# Mutating a nanobody against a bacterial CSD domain-containing protein

Target, a bacterial CSD domain-containing protein: METGKVKFYNREKRYGFITGDNGTDYFFHESMLVDGQQVRDEDKVEFNATDGDRGKQATDISRID

Starting nanobody, numbered sequentially along the chain: QVQLQESGGGLVQAGGSLRLSCAASGSNIGDLIMGWYRQAPGKEREFVAGILGSSNTFYADSVKGRFTISRDNDTVYLQMNSLKPEDTAVYYCAADDFSGYGSGEITEYWGQGTQVTVSS

Co-folded model of the target and the binder:
Amino acid sequence: METGKVKFYNREKRYGFITGDNGTDYFFHESMLVDGQQVRDEDKVEFNATDGDRGKQATDISRID
Amino acid sequence: QVQLQESGGGLVQAGGSLRLSCAASGSNIGDLIMGWYRQAPGKEREFVAGILGSSNTFYADSVKGRFTISRDNDTVYLQMNSLKPEDTAVYYCAADDFSGYGSGEITEYWGQGTQVTVSS
């Protein structure tokens, strides 16, 4: 379980990036938000990091503020 | 630079099928986020389907179960089944290059669009 902040979320395209506290950027699709939660730029989140075809991804994303 | 060319649109009866193609050309085109978006007259453009890499796919709820996005190297396809008049729109292929995202950049590329018209 990692923590970080939402860097941006593009609602039209339904994806965004999270900057982990370790400085790493993680891709996410909105389907990875737990319970259909909504997020905004700069929201603090916890997530699971995984490796995907195109690099690092975040799953099981929950807002923690 | 990436260039996108859509094809496969047209007129089809409700319940019919169409397959859209988006040919991508340019460097490193296999690593983009690619997707389909549509815009009906008088409405905002909306997400239809997307693919990350070769197999990680996402769909709008309104098309889930009817549309399938797939990728074969430089070409992304949208198989549209059980078409409804509500699916009538200009369909746009888009690609987002985020290889430089660690430095804060995402470059967007859009095709010119292909018309899909579903008659009753």

All structures and outcomes here came from computer predictions, not from an assay.

## The CDR loops

Round 1 made D97P+Y101W in CDR3. The parent, meaning the best design so far, was the starting nanobody, whose placement was too uncertain to assign contacts. Relative to it, the variant was predicted to bind worse. It had no reliable pose either, so no structural reason emerged.

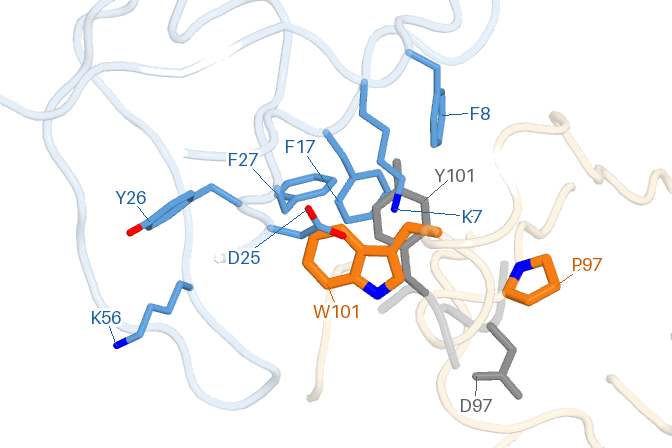
D97P+Y101W near target Lys7, Phe8, Phe17 and Asp25, with old side chains gray, new ones orange and target residues blue. In every panel, a dashed line is a polar contact in that particular model; only those that persist from model to model count as bonds in the text.

Round 2 made F58A+Y59L, replacing two CDR2 aromatics with no known partners. Modeling suggested that the binder lost affinity. Its placement remained uncertain, and neither mutation could be singled out.

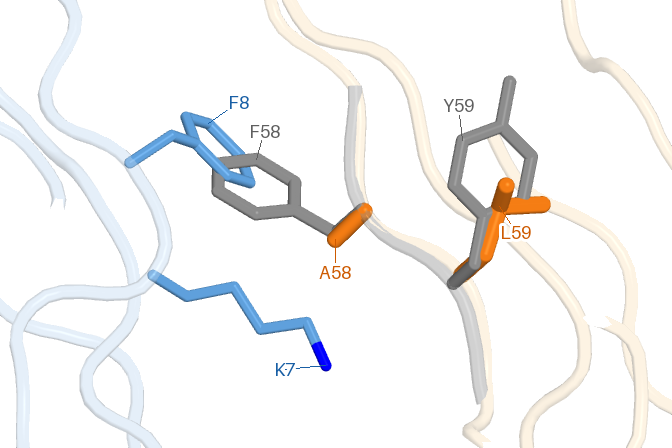
F58A+Y59L near target Lys7 and Phe8, with the old binder overlaid on the new pose.

Round 3 paired CDR1 and CDR3 changes, I33G+G102D, again without known contacts. The variant was predicted to perform on par with the parent. It too lacked a dependable pose and was set aside.

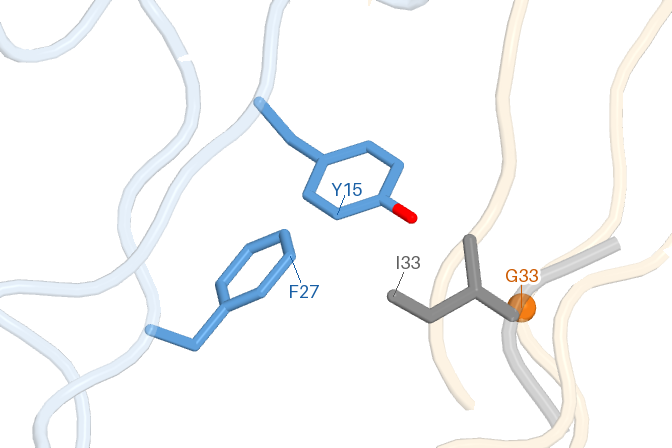
I33G near target Tyr15 and Phe27.

Round 4 made G30V+F58W in CDR1 and CDR2 of the still unplaced starting design. In simulations, the variant bound far more favorably, and it became the parent. A credible pose appeared, with the binder's Val30 making a backbone hydrogen bond to target Arg54. Its Trp58 packed against target Arg14, Tyr15, Phe27 and His29 and hydrogen-bonded to the backbone of Lys13 and Arg14. An indole offers both a broad face and a hydrogen-bond donor, which plausibly suited this patch, but the round did not separate the two mutations.

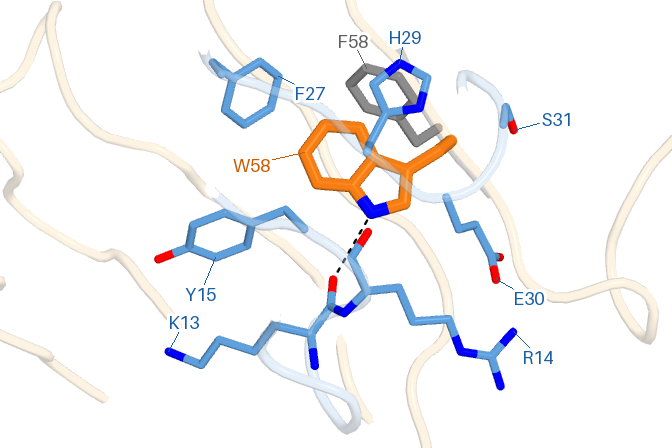
F58W among target Lys13, Arg14, Tyr15, Phe27 and His29.

## CDR2 around target Phe27

Round 5 made N56T, where the binder's asparagine had hydrogen-bonded to target His29 and Gln57. Relative to the parent, the variant was expected to bind better, and it was carried forward. Thr56 kept the bond to Gln57 and packed against both that residue and target Phe27, perhaps because threonine pairs a hydroxyl with a methyl group. In CDR3, Phe98 gained contact with target Tyr15, while Tyr101 eased away from target Asp25.

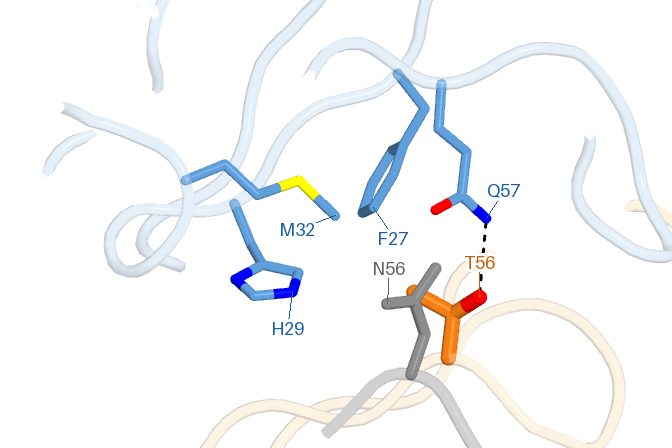
N56T near target Phe27, His29 and Gln57.

Round 6 made L52Y at a binder leucine resting against target Phe27 and Arg54. Modeling suggested a loss of affinity. Tyrosine touched the same residues, but the binder's Thr56 stopped packing against target Gln57, so the larger ring may have disturbed the local fit.

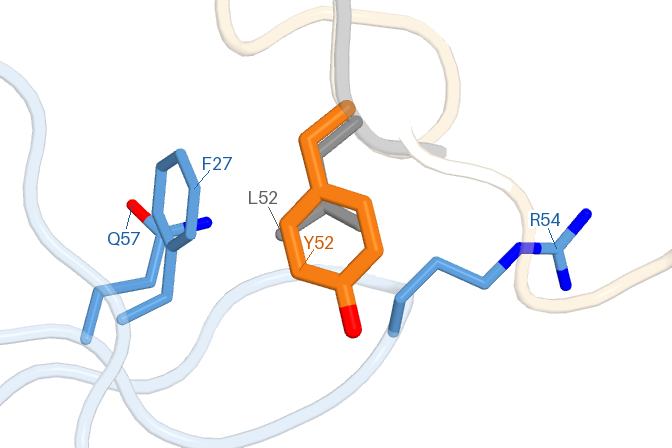
L52Y near target Phe27, Arg54 and Gln57.

Round 7 made T56I+W58R, replacing the threonine bonded to target Gln57 and the tryptophan spanning target Arg14, Tyr15, Phe27 and His29. The variant was predicted to perform far worse than the parent and could no longer be placed reliably. Isoleucine lacks the hydroxyl, and arginine would bring positive charge near target Lys13 and Arg14; either could have contributed.

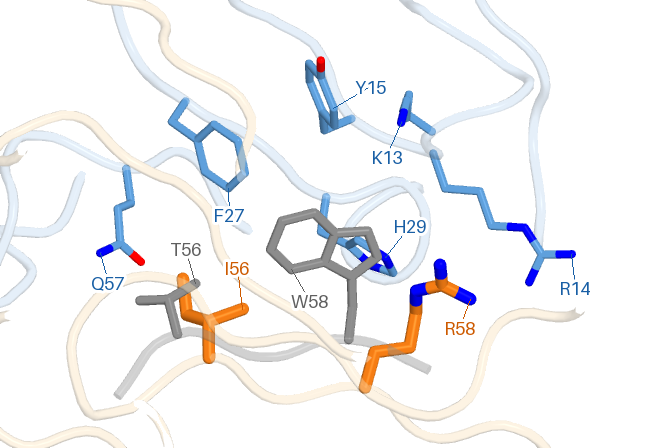
T56I+W58R near target Lys13, Arg14, Tyr15, Phe27, His29 and Gln57.

## CDR3 and CDR1 at the basic residues

Round 8 made E108W at a CDR3 glutamate that lay against target Lys13 in a salt bridge. In simulations, the variant bound much less favorably. Tryptophan still touched the lysine but could not pair with its charge, the likeliest cause. The binder's Thr56 also lost its packing with target Phe27 and Gln57.

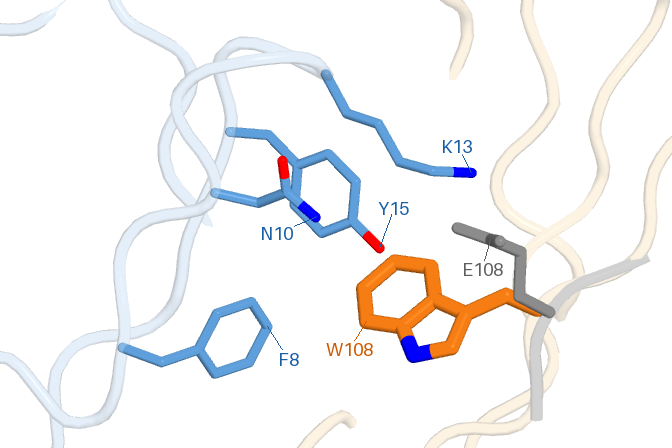
E108W near target Phe8, Asn10, Lys13 and Tyr15.

Round 9 made V30A+D96E. The binder's Val30 had a backbone hydrogen bond to target Arg54, while Asp96 lay against target Lys13 and Tyr15, salt-bridging the first and hydrogen-bonding the second. Relative to the parent, the variant was predicted to bind far worse. All these contacts survived, so they did not explain the drop, and the responsible mutation remained unknown.

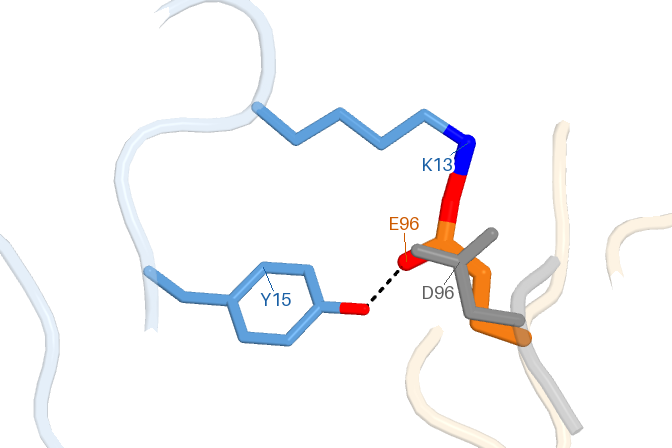
D96E beside target Lys13 and Tyr15.

## Binder position 58

Round 10 made W58Q, removing the indole that bonded to the backbone of target Lys13 and Arg14 and covered Arg14, Tyr15, Phe27 and His29. Modeling suggested a large loss of affinity, and the pose became unreliable. Glutamine can donate hydrogen bonds, but that was apparently insufficient without a large ring.

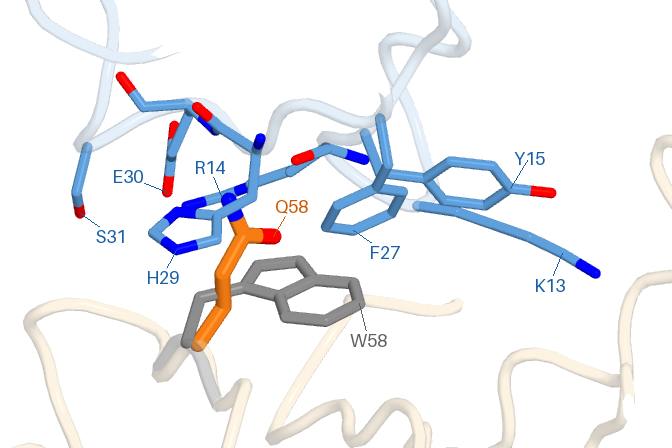
W58Q overlaid on the parent's pose, near target Lys13, Arg14, Tyr15, Phe27 and His29.

Round 11 replaced the same tryptophan with the starting residue, W58F. The variant was predicted to perform far worse than the parent. Phenylalanine reached target Phe27 and His29 but missed Arg14, Tyr15 and the backbone bonds. The binder's Ile33, Phe47 and Thr56 lost packing with target Phe17, Lys13 and Phe27, respectively, although Tyr101 regained target Asp25. This reversal suggested that Trp58 supplied much of the gain in round 4.

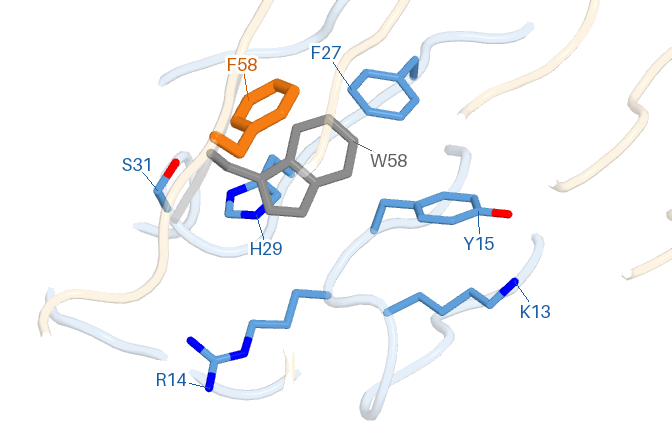
W58F near target Lys13, Arg14, Tyr15, Phe27 and His29.

Round 12 made W58Y, offering that patch a ring with a hydroxyl. In simulations, it bound far less favorably than the parent. Tyrosine also packed only against target Phe27 and His29, without the backbone bonds. The salt bridge from binder Asp31 to target Arg54 disappeared, as did packing by binder Phe47 and Thr56. The site seemed to need the indole's particular size and donor position.

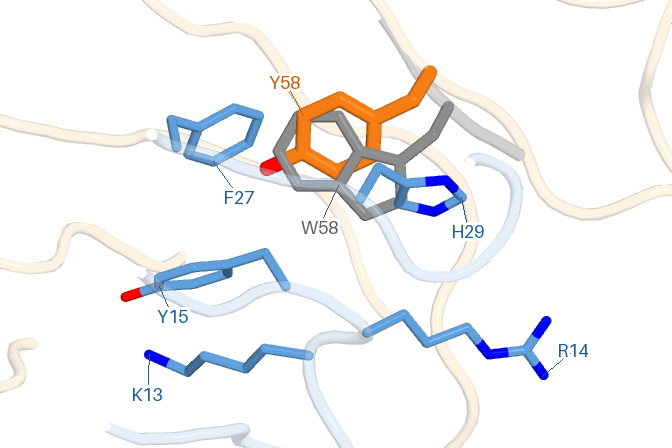
W58Y near target Lys13, Arg14, Tyr15, Phe27 and His29.

## CDR3 around target Phe17

Round 13 made Y101V at a binder tyrosine that only grazed target Lys7, Phe17 and Asp25. Relative to the parent, the variant was predicted to bind better, and it became the new parent. Val101 packed against Phe17 and Asp25 and made a backbone hydrogen bond to Lys7, suggesting that a compact side chain let the loop settle closer. The binder's Phe98 exchanged target Phe8 and Tyr15 for Arg54, and Thr56 lost contact with target Phe27.

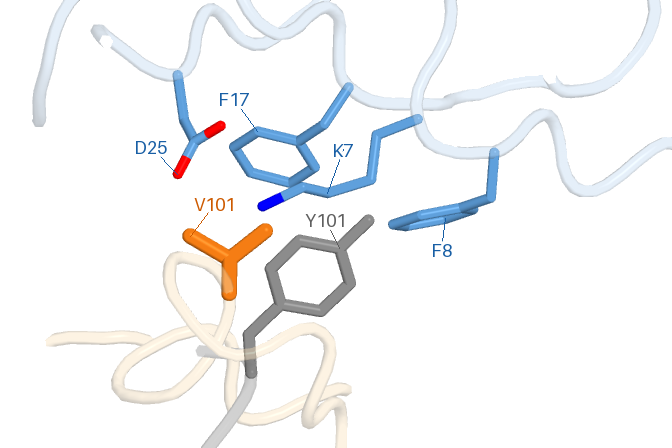
Y101V near target Lys7, Phe8, Phe17 and Asp25.

Round 14 made F98Y, where the binder's ring lay against target Phe17 and Arg54. Modeling suggested that affinity was retained, and the parent stayed. Tyrosine kept Phe17 and hydrogen-bonded to the Arg54 backbone, but its packing on Arg54 and the bond from binder Val30 were lost. These changes may have canceled out.

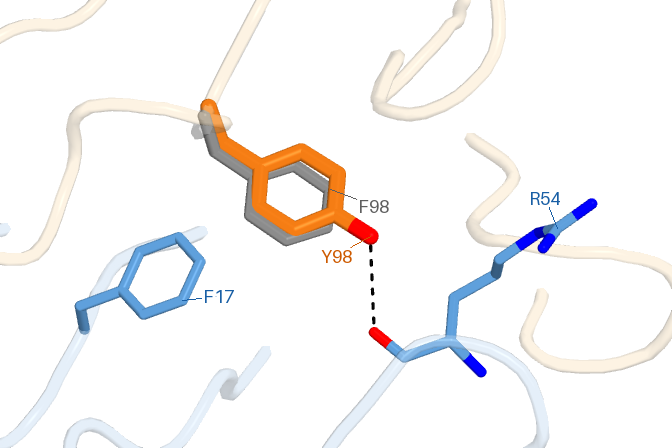
F98Y beside target Phe17 and Arg54.

## The loops around target Arg54

Round 15 made L52Y+G102A. The binder's Leu52 had rested against target Phe27 and Arg54, and Gly102 had a backbone hydrogen bond to target Lys7. The variant was predicted to perform worse than the parent. Ala102 kept that bond, while Tyr52 touched target Phe27, Gly55 and Gln57. Target Arg54 lost its contacts with binder positions 31, 52 and 98. Round 6 pointed to tyrosine as the likelier cause, though alanine was never tested alone.

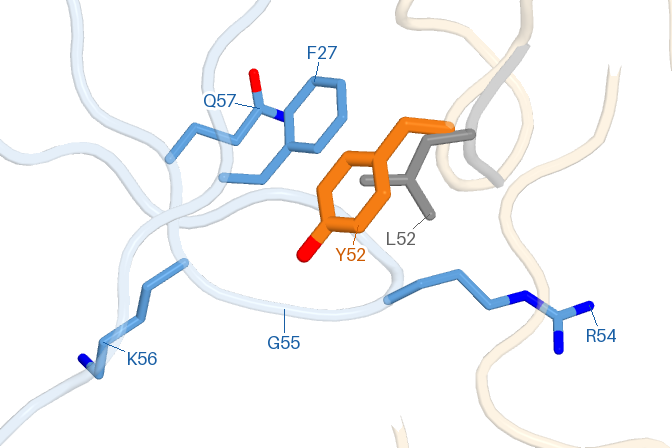
L52Y near target Phe27, Arg54, Gly55 and Gln57.

Round 16 made D31S+G53K. The binder's Asp31 had a salt bridge to target Arg54, and its Gly53 brushed target Asp53 and Arg54. In simulations, the variant bound much less favorably. Neither new residue held a lasting contact. Binder Val30 and Leu52 let go of target Arg54, and binder Ser54 lost its backbone bond to target Asp53, although Phe98 regained target Phe8. Removing an acid and adding a base near an arginine could both have hurt.

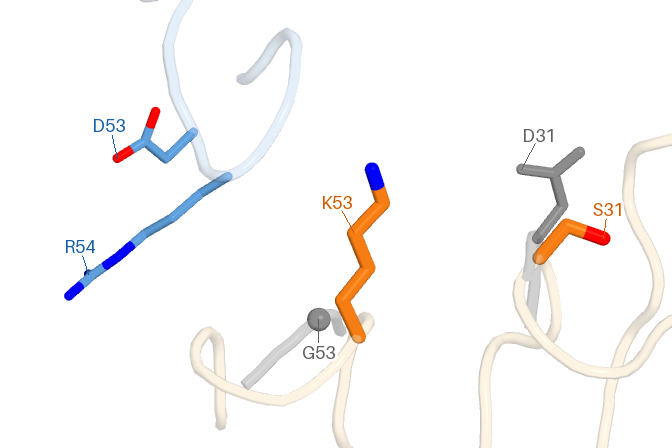
D31S+G53K near target Asp53 and Arg54.

## CDR2 positions 58 and 59

Round 17 repeated W58F on the Val101 parent, where the tryptophan still bonded to the target backbone and covered Arg14, Tyr15, Phe27 and His29. Relative to that parent, the variant was expected to bind far worse. Phenylalanine touched target Phe27, His29 and Met32 without the backbone bonds, and binder Phe47 again lost target Lys13. The altered CDR3 apparently could not compensate for the indole.

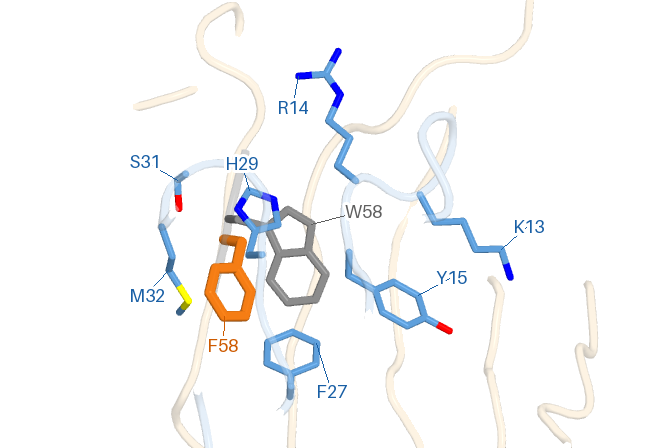
W58F near target Arg14, Tyr15, Phe27, His29 and Met32.

Round 18 made Y59E at a binder tyrosine with only glancing contact to target Glu30. Modeling suggested that affinity was retained, and the mutation was not kept. Glutamate remained just as peripheral, which probably explained the tolerance, although binder Trp58 stopped packing against target Arg14.

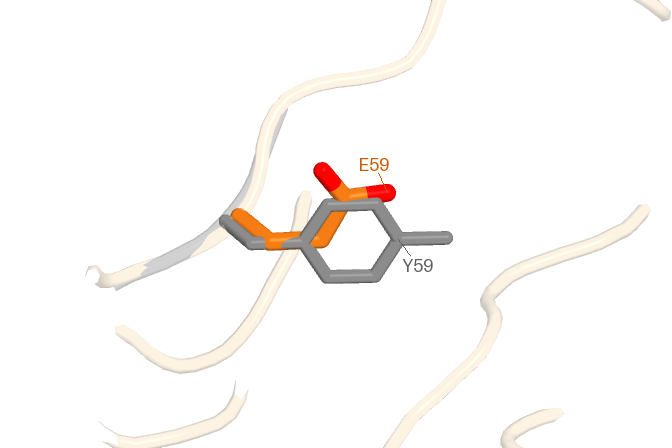
Y59E, with no target residue close enough to be drawn.

## What the target wants

The best design came from round 13 and carried G30V+N56T+F58W+Y101V. It had a confidently modeled interface and was predicted to bind far better than the start.

Its sequence: QVQLQESGGGLVQAGGSLRLSCAASGSNIVDLIMGWYRQAPGKEREFVAGILGSSTTWYADSVKGRFTISRDNDTVYLQMNSLKPEDTAVYYCAADDFSGVGSGEITEYWGQGTQVTVSS

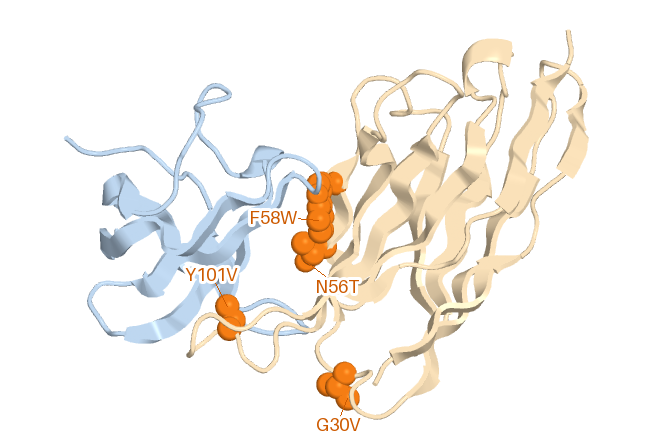
The whole final complex, with the target pale blue, the binder pale orange and side chains that differ from the start as orange spheres.

The predictions favor, above all, tryptophan at binder position 58, covering target Arg14, Tyr15, Phe27 and His29 while bonding to the nearby backbone. Around the target's aromatic face they favor modest side chains: leucine at 52, threonine at 56 and valine at 101. Binder position 98 accepted phenylalanine or tyrosine, and 59 tolerated glutamate. Binder Ile33 also lay against target Tyr15, Phe17 and Phe27, but was never varied alone.

The predictions also favor acids facing the target's basic residues: binder Glu108 and Asp96 at Lys13, and binder Asp31 at Arg54, with only Glu108 tested alone. Framework residues Tyr37, Phe47 and Trp110 also packed against target Lys13, and framework Arg45 paired with target Glu12, all untested.

They argue against phenylalanine, tyrosine or glutamine at binder position 58, tyrosine at 52, and giving up the charge at 108. The pairs T56I+W58R, D31S+G53K and V30A+D96E were also strongly disfavored, the last despite looking conservative and keeping its contacts.